The antibody Fv in this run covered a surface of strands and loops on a cAMP-binding protein from Fusibacter, where hydrophobic side chains lay among charged ones. All structures and binding effects described here were computed, not measured.

Target: MNDALRKIGSVVQFKQDDIIFFEGEPGDAIYILLSGSVIACRTSDIDGRMIVLATLNTGAVFGEMAVIHEHKRSATIIAQAPILALRIDKANFGQFIMLEPKYAINMLKTLAGRIECTRSRCGEKGC

Starting design: VH: EVQLLESGGGLVQPGGSLRLSCAASGFTFDDSSMSWVRQAPGKGLEWVSAIDGSGDEIYYADSVKGRFTISRDNSKNTLYLQMNSLRAEDTAVYYCAKALSPLNPFDFWGQGTLVTVSS VL: DIQMTQSPSSLSASVGDRVTITCRASQSSRVLLNWYQQKPGKAPKLLIYAANKLASGVPSRFSGSGSGTDFTLTISSLQPEDFATYYCQQRKLSTSTFGQGTKVEIK

Numbering is sequential along each chain. Initially, heavy-chain CDR-H3 lay against target Arg49, Met50 and Ile78, light-chain CDR-L3 met Asp17, Ile39 and Gln80, and CDR-L1 reached Ile19, Phe22 and Glu25. Each step was made on, and compared with, the best design so far, called the working design.

## Step 1: CDR-L3

Light-chain Lys92Tyr badly underperformed in silico. The lysine had rested against target Asp17, and the variant could not be placed reliably. A flexible, positive side chain may suit that acidic neighbour better than a neutral ring.

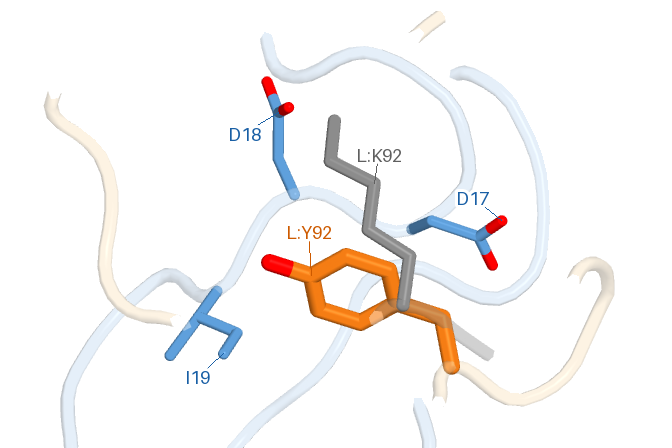
Light-chain Lys92Tyr near target Asp17, Asp18 and Ile19, with the old side chain gray, the new one orange and target residues blue. Dashes in these pictures mark polar contacts in a single prediction; the description keeps to bonds found in a majority of the models.

## Step 2: CDR-H1, H3 and L3

With heavy-chain Asp31Glu + Asn104Ile and light-chain Leu93Met, predicted affinity fell sharply. No dependable binding mode emerged. Asp31 had lacked steady contacts, but Asn104 had hydrogen-bonded to the target's Met50 backbone, which an isoleucine side chain cannot do. Leu93 had touched target Ile39 and Gln80, so either loss could have mattered.

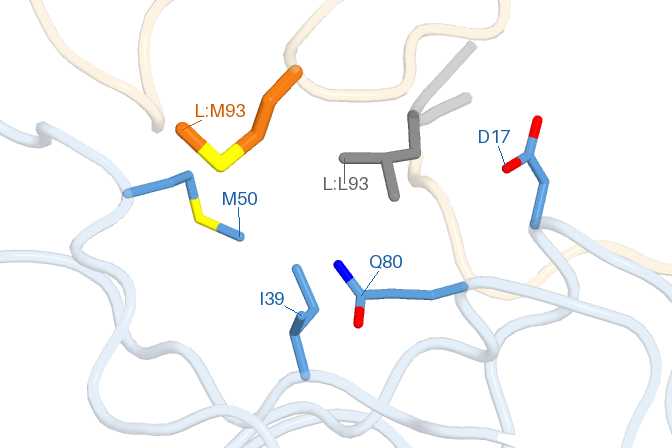
Light-chain Leu93Met, overlaid on the earlier pose, with target Asp17, Ile39, Met50 and Gln80.

## Step 3: CDR-H3 and L1

Heavy-chain Ser101Asn + light-chain Val31Leu gave a better predicted binder and became the working design. Asn101 kept serine's hydrogen bond to the target's Met50 backbone and also reached Val52, while heavy-chain Leu103 gained target Cys41. Light-chain position 31 went from grazing target Phe22 to grazing Thr43. Closer packing may have helped, though neither mutation was tested alone.

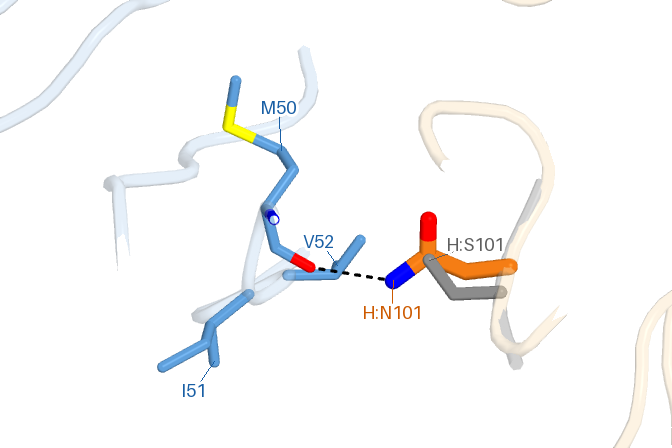
Heavy-chain Ser101Asn by target Met50, Ile51 and Val52, with the old binder overlaid on the new pose.

## Step 4: CDR-H3 and L1

Heavy-chain Leu103Phe + light-chain Arg30Glu made a far poorer predicted binder. Its placement was uncertain. Leu103 had nestled against target Cys41, Met50 and Ile78, where a ring might not fit, and Arg30 had brushed Glu23, which could repel a glutamate.

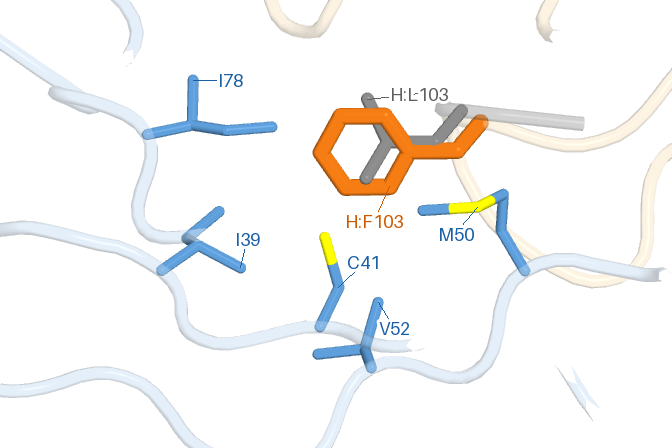
Heavy-chain Leu103Phe among target Ile39, Cys41, Met50, Val52 and Ile78.

## Step 5: CDR-H3, L3 and framework

Predicted affinity dropped steeply with heavy-chain Pro105Ile and light-chain Tyr49Trp + Leu93Asn. The model settled on no trustworthy arrangement. Pro105 had only skimmed target Arg49, whereas Tyr49 had lain against Asp47 and Arg49 and hydrogen-bonded to the Asp47 backbone. Leu93 had covered target Ile39 and Ile78, plausibly poor partners for a polar asparagine.

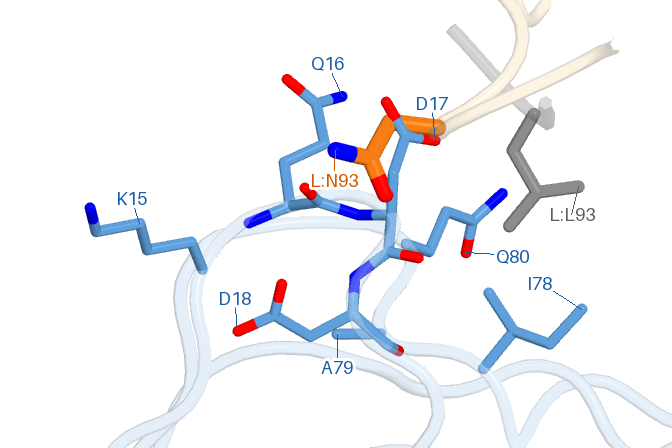
Light-chain Leu93Asn, overlaid on the earlier pose, near target Asp17, Ile78 and Gln80.

## Step 6: CDR-L1

Light-chain Ser29Arg underperformed in silico. The serine had made no lasting contact; the arginine formed a salt bridge with target Asp18, and neighbouring Arg30 engaged target Ile19, Ile20 and Phe21. However, heavy-chain Asn101 lost target Val52, Leu103 lost Cys41, and light-chain Ser94 lost Gln16. The new bridge apparently did not repay the lost packing.

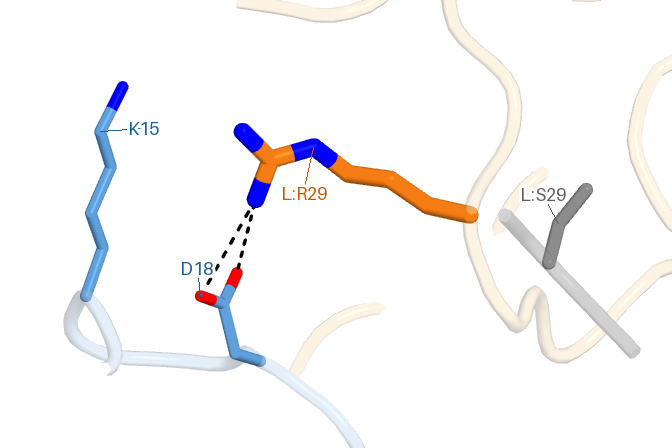
Light-chain Ser29Arg by target Lys15 and Asp18, with the old binder overlaid on the new pose.

## Step 7: CDR-L1

Predicted affinity rose with light-chain Arg30His, which was carried forward. In the working design, arginine had only brushed target Phe22 and Glu23. Histidine settled against Phe22, and light-chain Leu31 gained contact with both residues. The compact ring probably fitted this aromatic surface while leaving room for its neighbour.

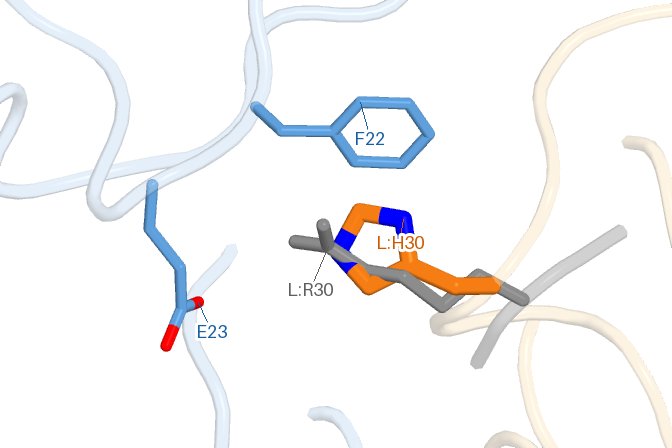
Light-chain Arg30His beside target Phe22 and Glu23.

## Step 8: CDR-L1 and L3

Light-chain Gln27Leu + Lys92Glu was a much poorer predicted binder. The complex could not be modelled with confidence. Gln27 had sat at the fringe of target Asp17, Asp18 and Ile19. Reversing the charge of Lys92 beside target Asp17 was a plausible cause, though not an isolated one.

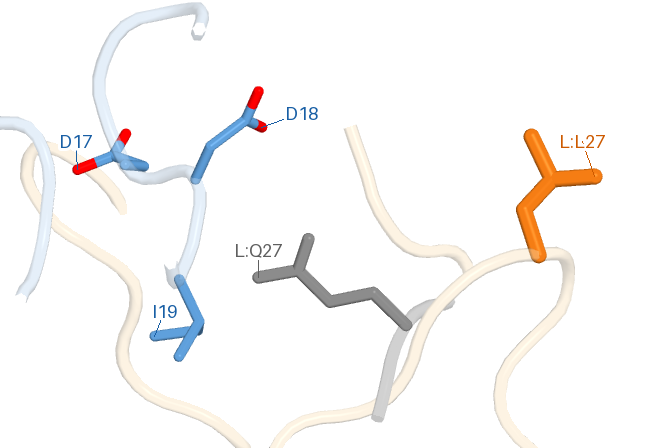
Light-chain Gln27Leu, overlaid on the earlier pose, near target Asp17, Asp18 and Ile19.

## Step 9: CDR-L1

Light-chain Leu31Glu lowered predicted affinity. Leucine had lain against target Phe22, Glu23, Thr43 and Met50, and glutamate held none of them steadily. Light-chain His30 gained target Ile19 and Leu32 gained Met50, but heavy-chain Leu100 lost Arg49. A negative charge probably suited neither the hydrophobic patch nor nearby Glu23.

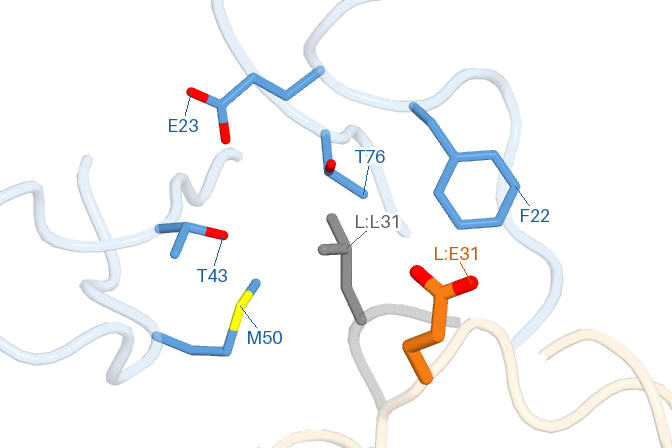
Light-chain Leu31Glu with target Phe22, Glu23, Thr43, Met50 and Thr76.

## Step 10: CDR-L1 and L3

Light-chain Ser28Ile + His30Asp + Leu93Val underperformed by a wide margin in silico. Ile28 merely grazed target Phe22, Asp30 lost histidine's contact with it, and Leu31 slipped off Phe22 and Glu23. The shorter Val93 kept its backbone hydrogen bond to target Asp17 but no longer reached Ile39. Packing thus thinned in both loops, and no single mutation could be blamed.

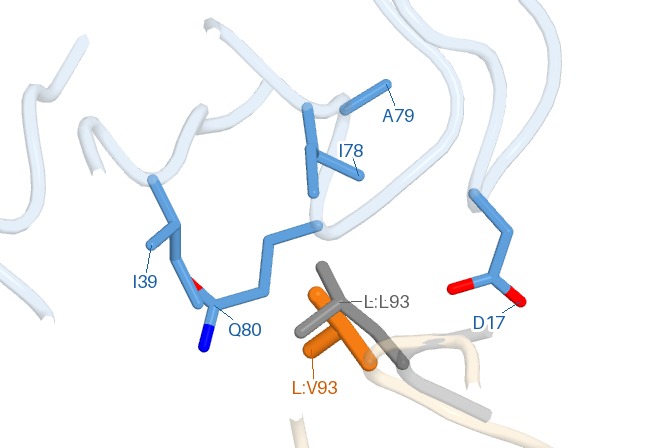
Light-chain Leu93Val with target Asp17, Ile39, Ile78 and Gln80.

## Step 11: CDR-H2, L1 and framework

Heavy-chain Glu57Arg with light-chain Leu31Asn + Tyr49Asn brought a large fall in predicted affinity. Arg57 gained a hydrogen bond to target Ser37, but Asn31 gave up leucine's contacts. Asn49 preserved the hydrogen bond to the target's Asp47 backbone without tyrosine's packing against Asp47 and Arg49. Hydrogen bonds and scattered new contacts seemingly could not replace that coverage.

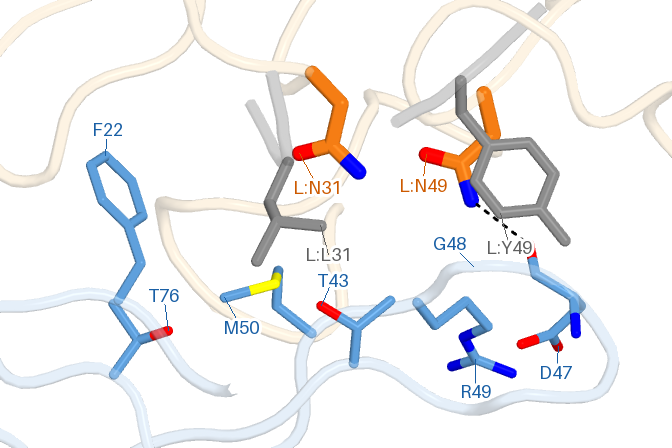
Light-chain Tyr49Asn + Leu31Asn with target Phe22, Thr43, Asp47, Arg49 and Met50.

## Step 12: CDR-H3 and L1

Heavy-chain Leu103Ile + light-chain His30Phe yielded a far poorer predicted binder. Both kept their partners: target Cys41, Met50 and Ile78 for Ile103, and Phe22 for Phe30. Light-chain Leu31 lost target Glu23 and Met50, but the contacts hardly explained so large a drop.

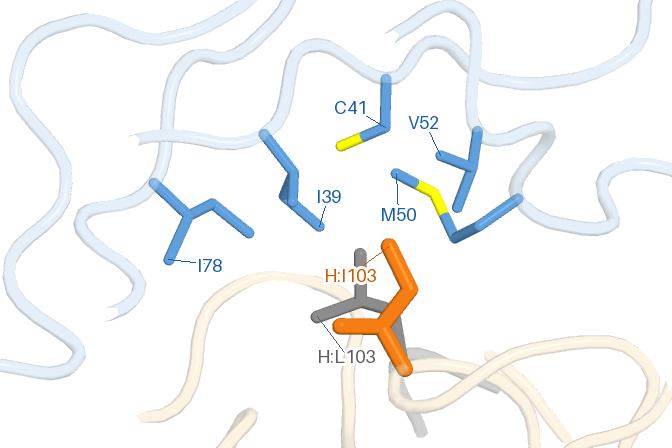
Heavy-chain Leu103Ile among target Ile39, Cys41, Met50, Val52 and Ile78.

## Step 13: CDR-L1

Predicted affinity fell with light-chain His30Val. Valine kept target Phe22 and added Ile19, yet light-chain Leu31 lost target Glu23 and Thr43, and heavy-chain Leu100 lost Arg49. This suggested that position 30 mattered partly through how it seated other side chains.

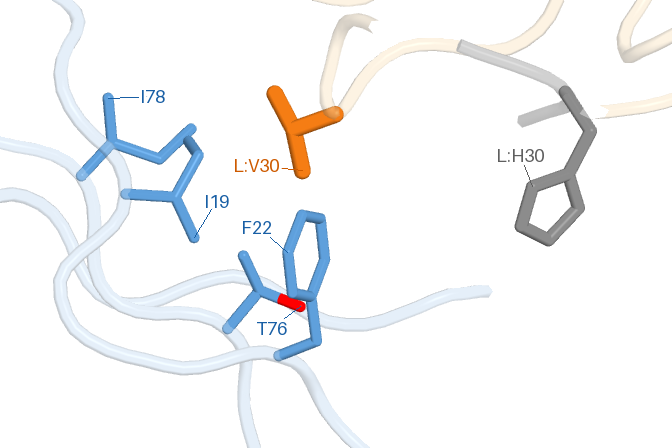
Light-chain His30Val near target Ile19 and Phe22, with the old binder overlaid on the new pose.

## Step 14: CDR-L3

Light-chain Lys92His strongly underperformed in silico. Histidine still touched target Asp17, but light-chain Leu31 lost target Glu23, Thr43 and Met50. Like tyrosine and glutamate, the mostly neutral histidine lacked lysine's full positive charge, which may have mattered even though no salt bridge was modelled.

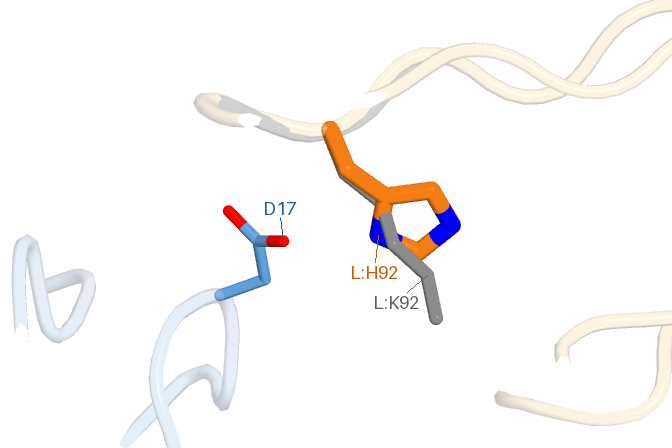
Light-chain Lys92His beside target Asp17.

## Step 15: CDR-L1

Light-chain Ser29Asn + His30Arg was a poorer predicted binder. Asn29 reached target Ile19, where serine had only skimmed Phe22. The restored Arg30 found no steady partner, and Leu31 lost target Glu23, consistent with the preference for histidine in step 7.

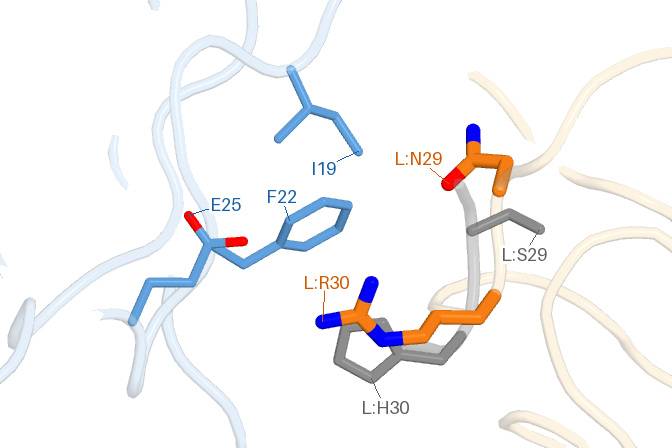
Light-chain Ser29Asn + His30Arg with target Ile19, Phe22 and Glu25.

## Step 16: CDR-H2, H3 and L1

Heavy-chain Tyr59Phe + Leu100Ile with light-chain Leu32Phe outperformed the working design in silico and replaced it. Phe59 still only grazed target Gln16, and Ile100 kept the contact with Arg49. Leu32 had scarcely reached target Ile19 and Met50, whereas Phe32 lay against both, plus Phe22, Thr76 and Ile78. Filling that largely hydrophobic patch was the likeliest benefit, although the mutations were not separated.

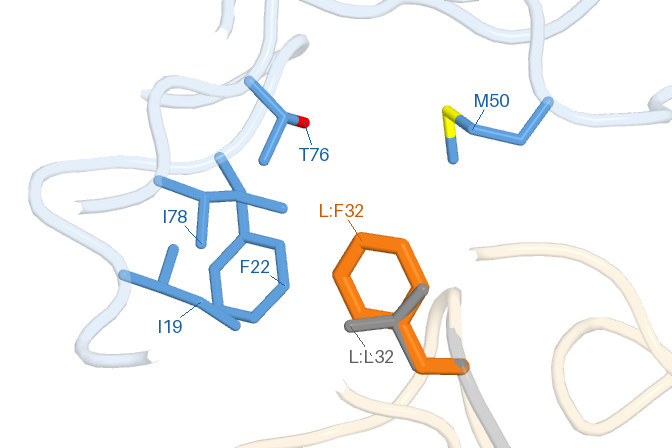
Light-chain Leu32Phe among target Ile19, Phe22, Met50, Thr76 and Ile78.

## What the predictions favored

The step 16 design was the best overall, a far better predicted binder than the start, with a confidently modelled interface. It carried heavy-chain Tyr59Phe + Leu100Ile + Ser101Asn and light-chain Arg30His + Val31Leu + Leu32Phe.

Final design: VH: EVQLLESGGGLVQPGGSLRLSCAASGFTFDDSSMSWVRQAPGKGLEWVSAIDGSGDEIFYADSVKGRFTISRDNSKNTLYLQMNSLRAEDTAVYYCAKAINPLNPFDFWGQGTLVTVSS VL: DIQMTQSPSSLSASVGDRVTITCRASQSSHLFLNWYQQKPGKAPKLLIYAANKLASGVPSRFSGSGSGTDFTLTISSLQPEDFATYYCQQRKLSTSTFGQGTKVEIK

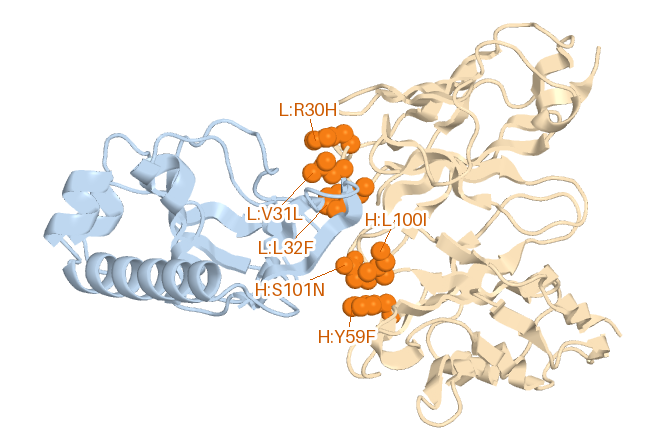
The final complex, with the target pale blue, the binder pale orange and side chains that differ from the start as orange spheres.

The predictions favored close coverage of the target's hydrophobic side chains. Light-chain His30, Leu31 and Phe32 supplied a small ring, an aliphatic chain and a larger ring around target Phe22. Heavy-chain Leu103 covered target Cys41, Met50 and Ile78, and light-chain Leu93 reached Ile39 and Ile78. Both leucines were replaced only in combinations, all of which fared much worse.

Polar groups anchored this packing. Heavy-chain Asn101 and Asn104 hydrogen-bonded to the target's Met50 backbone, while target Arg49 met heavy-chain Ile100 and Asp107, the latter through a salt bridge, and light-chain Tyr49. Target Asp17 took hydrogen bonds from light-chain Leu93 and Ser94, with Lys92 alongside.

The predictions argued against replacing light-chain Lys92, putting acidic or small polar side chains at light-chain position 31, exchanging His30 for valine or arginine, and adding a peripheral salt bridge at the expense of packing elsewhere.